Substitutions at the interface between a nanobody and a bacterial DUF4160 protein

Target, a bacterial DUF4160 domain-containing protein: MPTILRIGRYQFKFFSNERGEPPHIHVKAGDQEAKFWLSPPGVASNYGFKSHELKEIRQIIQAYQADFLEAWDEYFG

Starting nanobody (VHH), 113 residues: DVQLQASGGGSVQAGGSLRLSCVASQNLDDGWVPGWYRQVPGSQRERVALIFKGYTSYAGSVEGRFTISRDNAKNSIYLQMNNLKPEDSAVYYCRAARYRPYWGQGTQVTVSS

In silico complex, binder last:
């Protein structure tokens, strides 16, 4: 599971694309984990992140959306 | 549209220091993710450093030697580069993104042994 971006505690990673889902990325920090859709950016699931953390993560994903989509296509396209 | 102007490149001997500056044409509030990238001819552009709010991230090859910082009052982003090595020679680009990326013009850094 390669880390695509790390900033602060947040690690952004791809997991397997077992269901052919739309582009998405996982973010982990300690025992917290969330899944975000990339197009458009939005939370798909959240385990333990607080609201302000989800806002920060969304801001990072918005800023890196094109980079994450390009990396998604390289791994799964 | 945001315009970014990078400066501070030049030639330096190995072990020396340089400070790169990047001035944005508008205020970059804390929702932006500024960063520095570098590119050697024939290679892909490499992320060197980025800053988001108070968080930073560095490429492993520069960690401990480079420091990214920002001064919101001056709409500026900096890269302090210490203990420079010939391998650090590249064109350095500043980048800032909020909803899409914006790139500055490159500034050449050349480190002689």
């Amino acid at each position: 599971m390669p880390t695509i971006l790390r900033i602060g505690r947040y690690q952004f990673k791809f997991f397997s694309n077992e269901r052919g889902e739309p582009p998405h990325i996982h973010v982990k920090a300690g025992d917290q984990e969330a899944k975000f859709w990339l197009s458009p950016p939005g939370v798909a699931s959240n385990y333990g992140f607080k609201s302000h953390e989800l806002k920060e993560i969304r801001q990072i994903i918005q800023a890196y959306q094109a980079d994450f989509l390009e990396a998604w296509d390289e791994y799964f396209g | 549209d945001v315009q970014l102007q990078a400066s501070g490149g030049g030639s330096v001997q190995a072990g020396g220091s340089l400070r790169l500056s990047c001035v944005a044409s508008q205020n970059l509030d804390d929702g932006w993710v500024p960063g520095w990238y570098r590119q050697v001819p024939g290679s892909q552009r490499e992320r060197v450093a980025l800053i988001f709010k108070g968080y930073t991230s560095y490429a492993g090859s520069v960690e401990g030697r480079f420091t990214i910082s920002r001064d919101n009052a001056k709409n500026s982003i900096y890269l302090q580069m210490n203990n420079l090595k010939p391998e650090d020679s590249a064109v350095y680009y500043c980048r800032a993104a909020r909803y899409r990326p914006y790139w500055g013009q490159g500034t050449q850094v050349t480190v002689s042994s």

The site comprised target strand residues I4 to I7 and Y10, loop residue G8, and helical residues E56, Q59, I60, Q62, A63, Y64 and D67. The nanobody's CDR2 lay across R6 to G8 and E56 to I60, while CDR1 and CDR3 met the stretch from Q62 to D67. Framework residues Y37 and R47 also reached the target. Numbering is sequential along each chain and follows no antibody scheme.

All structures and binding effects described here were computed, not measured. Each trial altered the best design so far, called the parent.

Trial 1 changed the nanobody's G to D at position 31, V to L at 33 and L to R at 50. Predicted affinity was far lower. V33 had rested on target A63 and Y64, and L50 on I7, but the variant could not be placed reliably. A charge beside the nonpolar I7 may have been costly, although no substitution was tested separately.

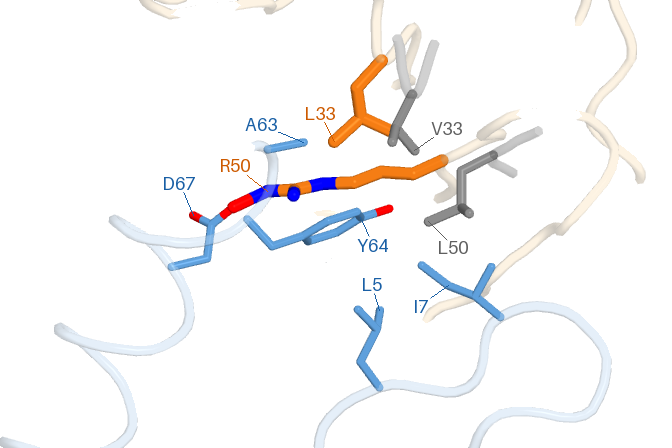
L to R at 50 and V to L at 33 near target I7, A63 and Y64, with old side chains gray, new ones orange and target residues blue. Here and below, any dashes link polar atoms that lie close in one sampled model; the text follows the consensus of the predictions, so the two can differ.

Trial 2 changed Y to N at position 55, S to F at 57 and R to Y at 95. The modelled interaction got much weaker, leaving no dependable structure. The original residues had made hydrogen bonds to target E56 and the R6 backbone, and a salt bridge with D67, respectively, so both ends of the site were presumably disturbed.

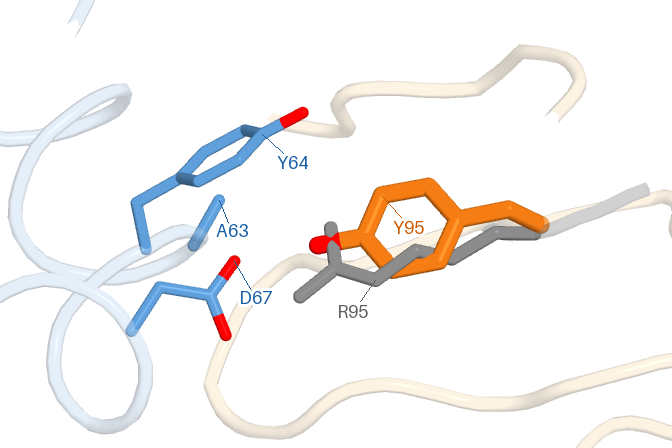
R to Y at 95, overlaid on the parent's pose, with target A63, Y64 and D67.

In trial 3, F to K at position 52 joined S to F at 57 and Y to L at 99. Computed binding fell steeply, and the binding position became uncertain. Nanobody F52 had lain against target I7, E56, Q59 and I60. Lysine would cover this partly nonpolar surface poorly, though its companions may share responsibility.

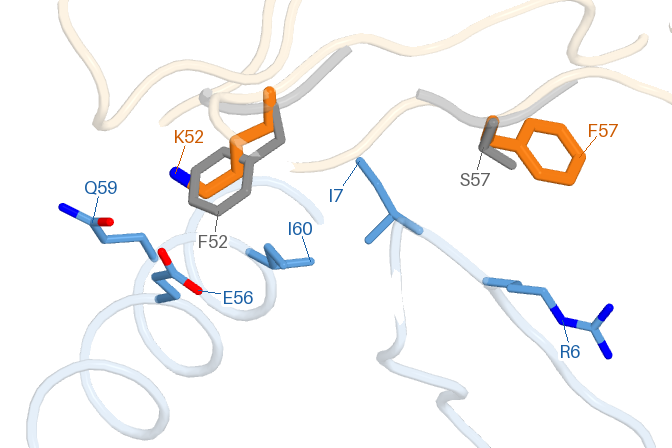
F to K at 52 and S to F at 57, overlaid on the parent's pose, with target R6, I7 and I60.

Trial 4 combined G to S at position 31, A to K at 97 and R to N at 98. The set was predicted to be severely damaging, and no credible complex emerged. Nanobody A97 had sat against target A63, whose backbone was hydrogen-bonded to that of R98. A long lysine might have obstructed so close an approach.

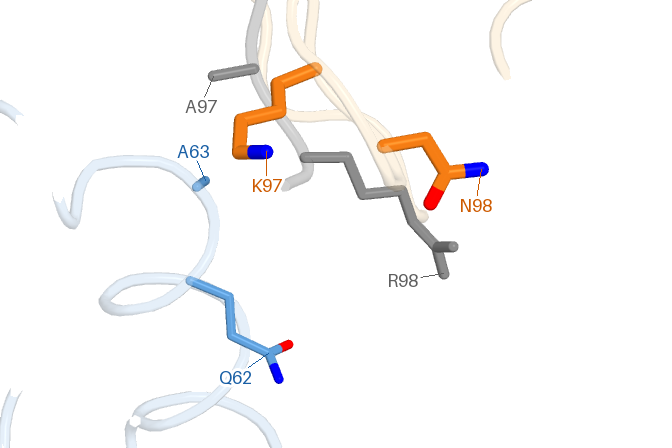
A to K at 97 and R to N at 98, with target Q62 and A63.

Trial 5 made T to A at position 56 and S to E at 57. The pair was predicted to be tolerated, with no clear gain, so the parent stayed. Alanine lost threonine's faint contact with target I7 and G8. Glutamate gave up serine's bond to the R6 backbone and its contact with I7, and leaned on R6 without forming a salt bridge.

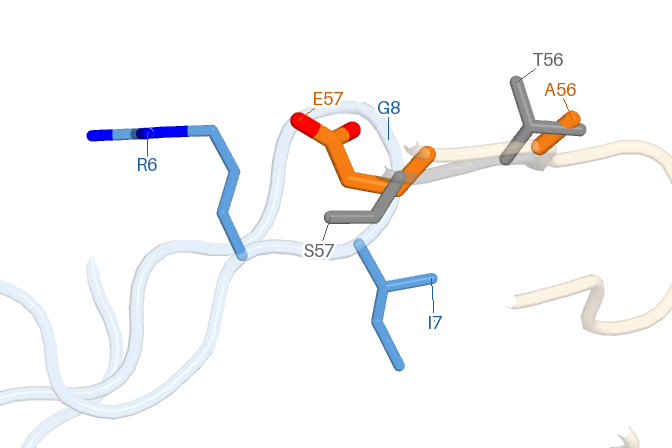
S to E at 57 and T to A at 56, with target R6, I7 and G8.

Trial 6 introduced K to R at position 53, R to S at 98 and Y to R at 99. Computed binding went down. Nanobody R53 added a salt bridge with target E56, but neighbouring Y55 lost its hold on that residue, and R99 only grazed Q62. Framework bonds to Y64 and D67 also rearranged. The added ion pairing apparently did not cover the losses.

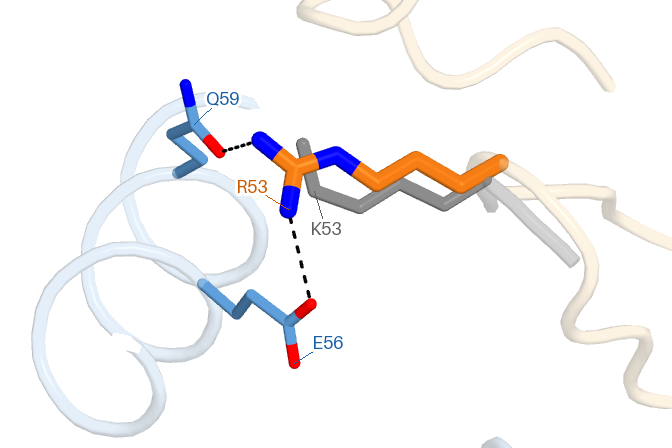
K to R at 53, with target E56 and Q59.

Trial 7 changed Y to K at position 55 and S to D at 57. Predicted affinity was higher, and this variant became the parent. Lysine kept tyrosine's contacts with target I7 and G8, reached Y10, and replaced the hydrogen bond to E56 with a salt bridge. Aspartate traded serine's contacts for a salt bridge with R6. Each complemented a target charge, and either could have helped.

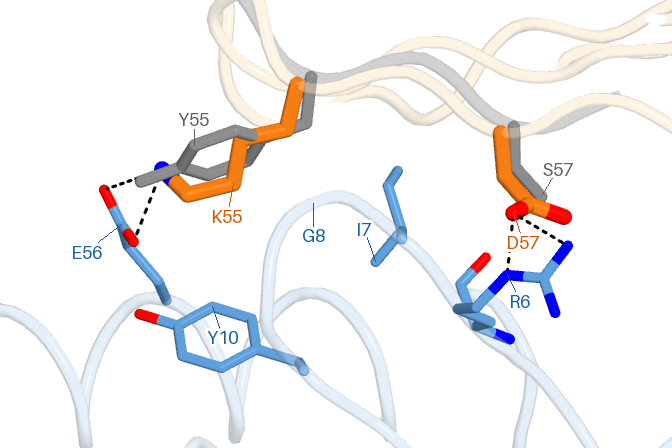
Y to K at 55 and S to D at 57, with target R6, I7, Y10 and E56.

Trial 8 made V to L at position 33, D back to S at 57, and Y to R at 99. The modelled interaction got stronger, and all three were carried forward. Leucine still met target A63 and Y64, perhaps filling the space better, and arginine still lay against Q62. Serine recovered the R6 backbone bond and the I7 contact, so the R6 salt bridge was dispensable. Nanobody R47 replaced Y37 in bonding to target Y64, while F52 left I7. The gain could not be assigned to one substitution.

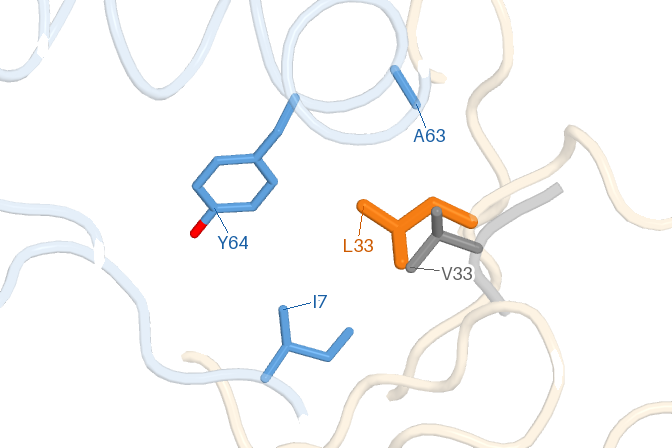
V to L at 33, with target I7, A63 and Y64.

Trial 9 changed only G to D at position 54. It was predicted to be advantageous and gave the next parent. Glycine had made no lasting contact, and aspartate brought a like charge near target E56, normally a liability. However, nanobody K53 exchanged its hydrogen bond to Q59 for a salt bridge with E56, and K55 settled against E56 too. The aspartate may have acted indirectly, by positioning its neighbours.

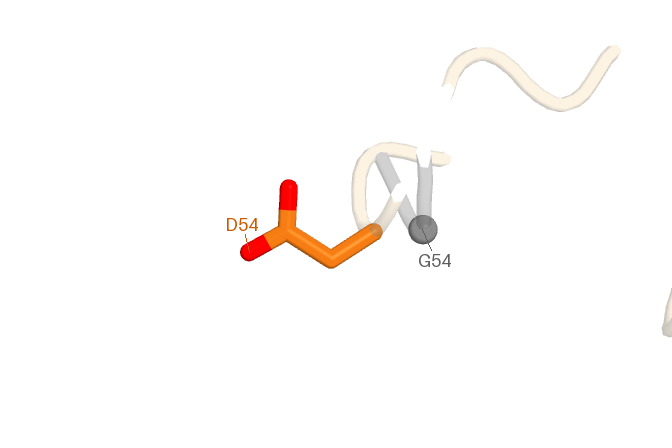
G to D at 54, with no target residue near enough to be drawn.

Trial 10 paired G to A at position 31 with K to H at 55. Predicted affinity was lower. Alanine merely brushed target Q59. Histidine kept the contacts with I7, G8 and Y10 but offered E56 a hydrogen bond in place of a salt bridge. Its mostly neutral ring probably suited that carboxylate less well, though alanine's share was unknown.

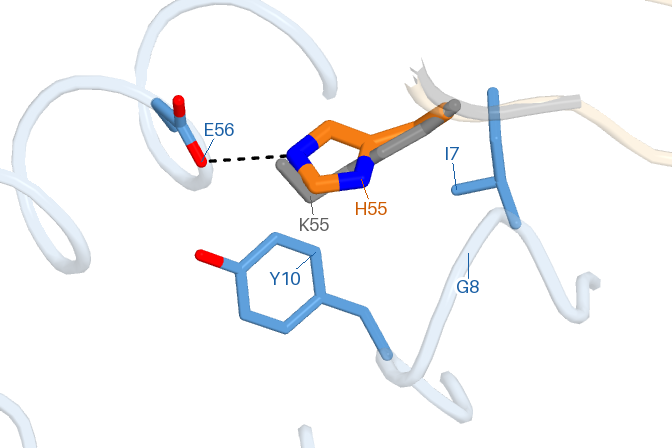
K to H at 55, with target I7, G8, Y10 and E56.

Trial 11 changed R to L at position 95. Computed binding dropped sharply, and the nanobody could no longer be located with confidence. Leucine cannot make arginine's salt bridge with target D67. Taken alone, this substitution suggested that the ion pair anchored the complex.

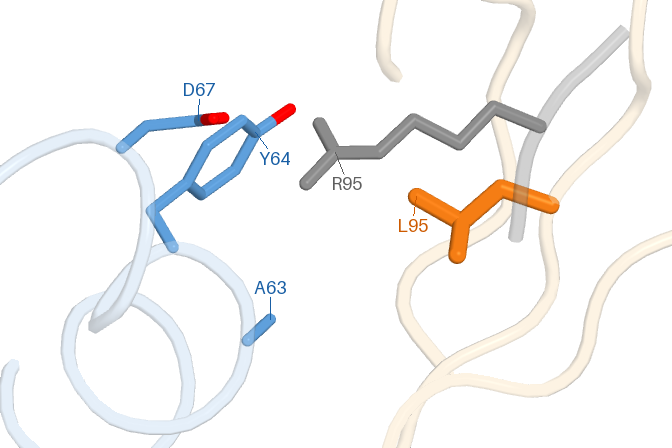
R to L at 95, with target A63, Y64 and D67.

In trial 12, the substitution was F to G at position 52. The modelled interaction got far weaker, with no trustworthy arrangement of the chains. Removing the ring that covered target E56, Q59 and I60 probably left a gap in the interface and may have loosened CDR2.

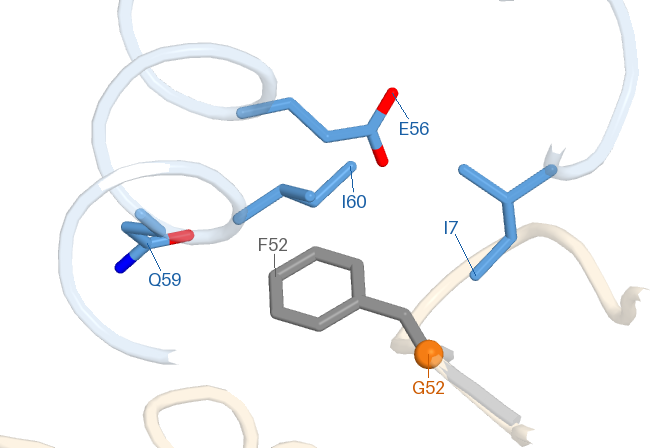
F to G at 52, overlaid on the parent's pose, with target I7, E56, Q59 and I60.

Trial 13 made G to Y at position 31 and R to P at 99. Together they were predicted to be highly damaging. Tyrosine made fuller contact with target Q59, and proline still met Q62, but the backbone bond between nanobody R98 and target A63 disappeared. Proline's rigid ring may have distorted CDR3, or tyrosine may have crowded it.

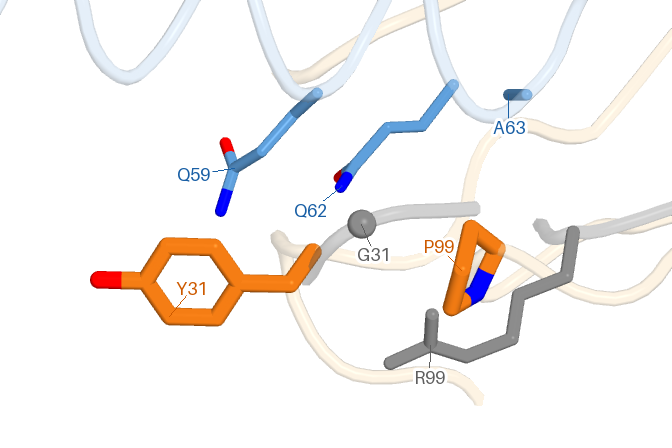
R to P at 99 and G to Y at 31, with target Q59, Q62 and A63.

Trial 14 changed T to E at nanobody position 56. Computed binding was essentially unchanged, and the parent was retained. Both residues bonded to target G8 from backbone to backbone, which would explain why the side chain mattered little.

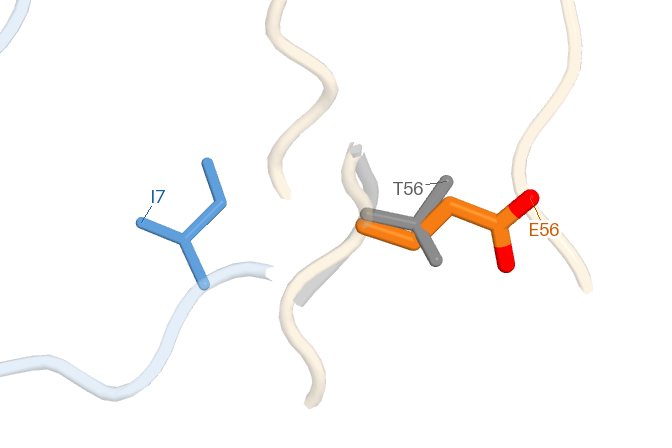
T to E at nanobody position 56, with target I7.

Trial 15 combined K to R at position 53, R to T at 98 and R to F at 99. Predicted affinity was much lower. Nanobody R53 kept the salt bridge with target E56 and added a bond to Q59, T98 kept the backbone bond to A63, and F99 largely withdrew from Q62. These modest differences did not explain so large a loss.

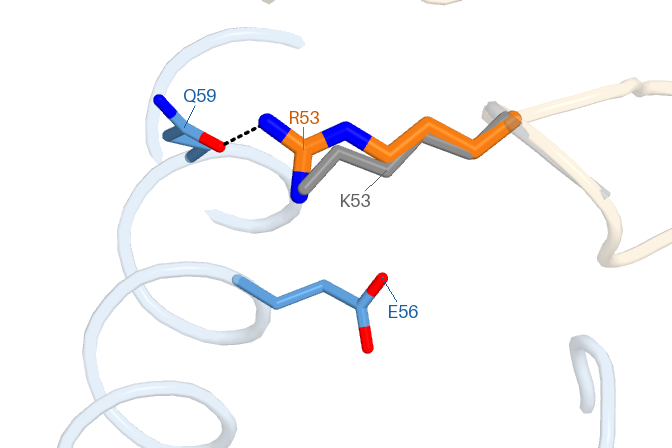
K to R at 53, with target E56 and Q59.

Trial 16 changed S to Y at position 57. Computed binding went down greatly. Tyrosine lay on target I7 and G8 but lost serine's bond to the R6 backbone. Nanobody R47 moved from target I4 and Y64 to R6, and L50 from Y64 to I7, suggesting that the bulky ring displaced the nanobody.

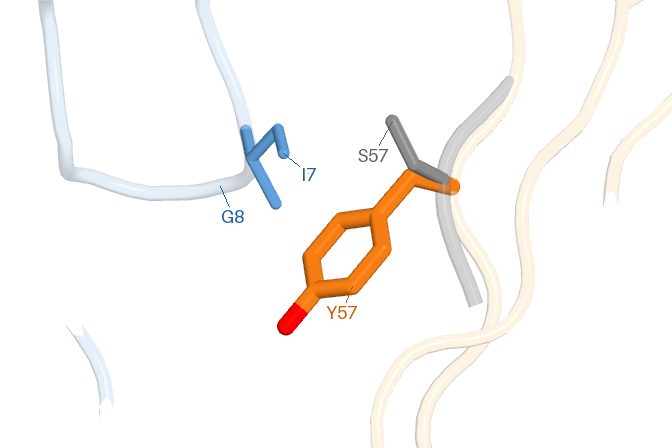
S to Y at 57, with the parent overlaid on the new pose beside target I7 and G8.

Trial 17 made G to S at position 31, F to R at 52 and R to D at 98. The modelled interaction weakened drastically, and no reliable contacts could be read. Losing the ring over target I60 was a plausible cause, as in trials 3 and 12, although the other substitutions could have contributed.

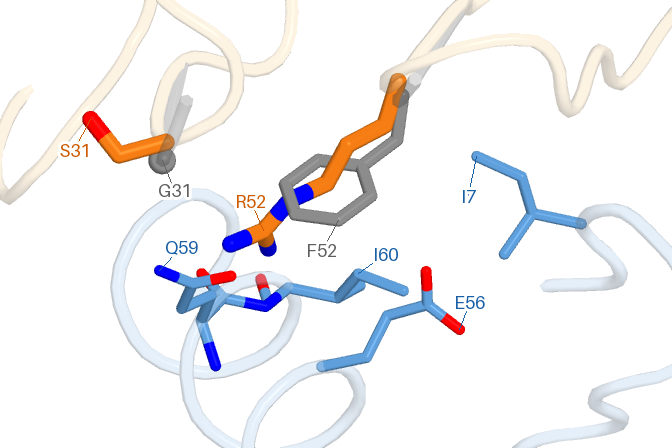
F to R at 52 and G to S at 31, overlaid on the parent's pose, with target E56, Q59 and I60.

Trial 18 changed R to S at position 98. Predicted affinity was lower, even though the backbone bond to target A63 survived. The contacts did not account for this, but arginine may have supported the loop's shape or supplied useful charge.

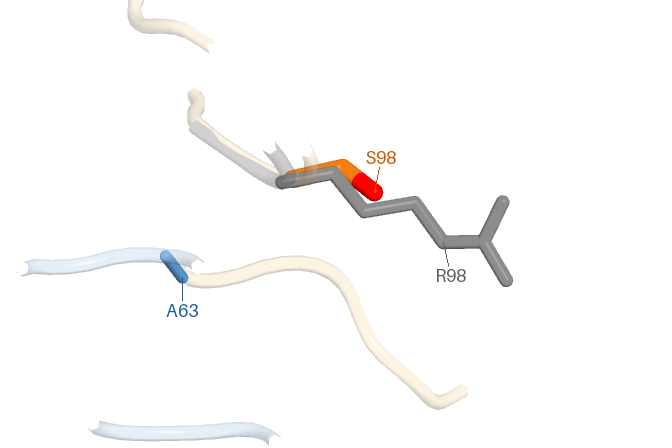
R to S at 98, with target A63.

The best design came from trial 9, with predicted affinity far above the start and a confidently modelled interface. It carried V to L at 33, G to D at 54, Y to K at 55 and Y to R at 99.

Final nanobody: DVQLQASGGGSVQAGGSLRLSCVASQNLDDGWLPGWYRQVPGSQRERVALIFKDKTSYAGSVEGRFTISRDNAKNSIYLQMNNLKPEDSAVYYCRAARRRPYWGQGTQVTVSS

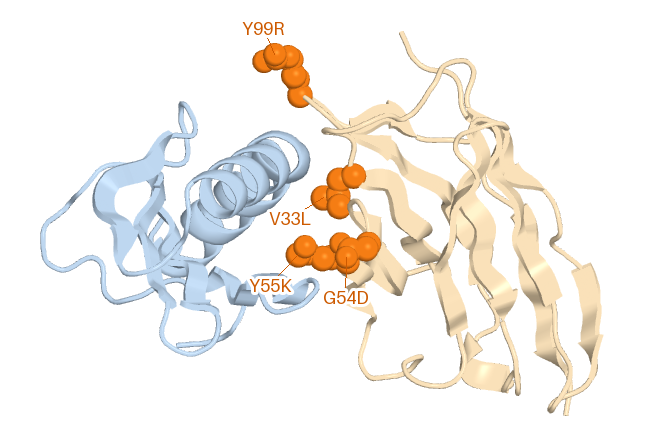
The final complex, with the target pale blue, the nanobody pale orange and side chains that differ from the start as orange spheres.

For this target, the predictions favored nonpolar contacts flanked by positive charges. The clearest needs were nanobody F52 over target Q59 and I60, and R95 paired with target D67. Nanobody K53 and K55 met target E56, apparently helped by D54 between them, while L33 and L50 covered target Y64. Serine suited position 57 beside the target R6 backbone, and acidic residues were accommodated there in combinations. Position 98 preferred arginine despite binding through its backbone, whereas position 56 accepted varied side chains.

The predictions argued against removing the ring at 52 or the charge at 95, placing an aromatic residue at 57, or shortening R98. Evidence against replacing G31, L50 or A97, or putting proline at 99, was less certain because those substitutions were tried only alongside others.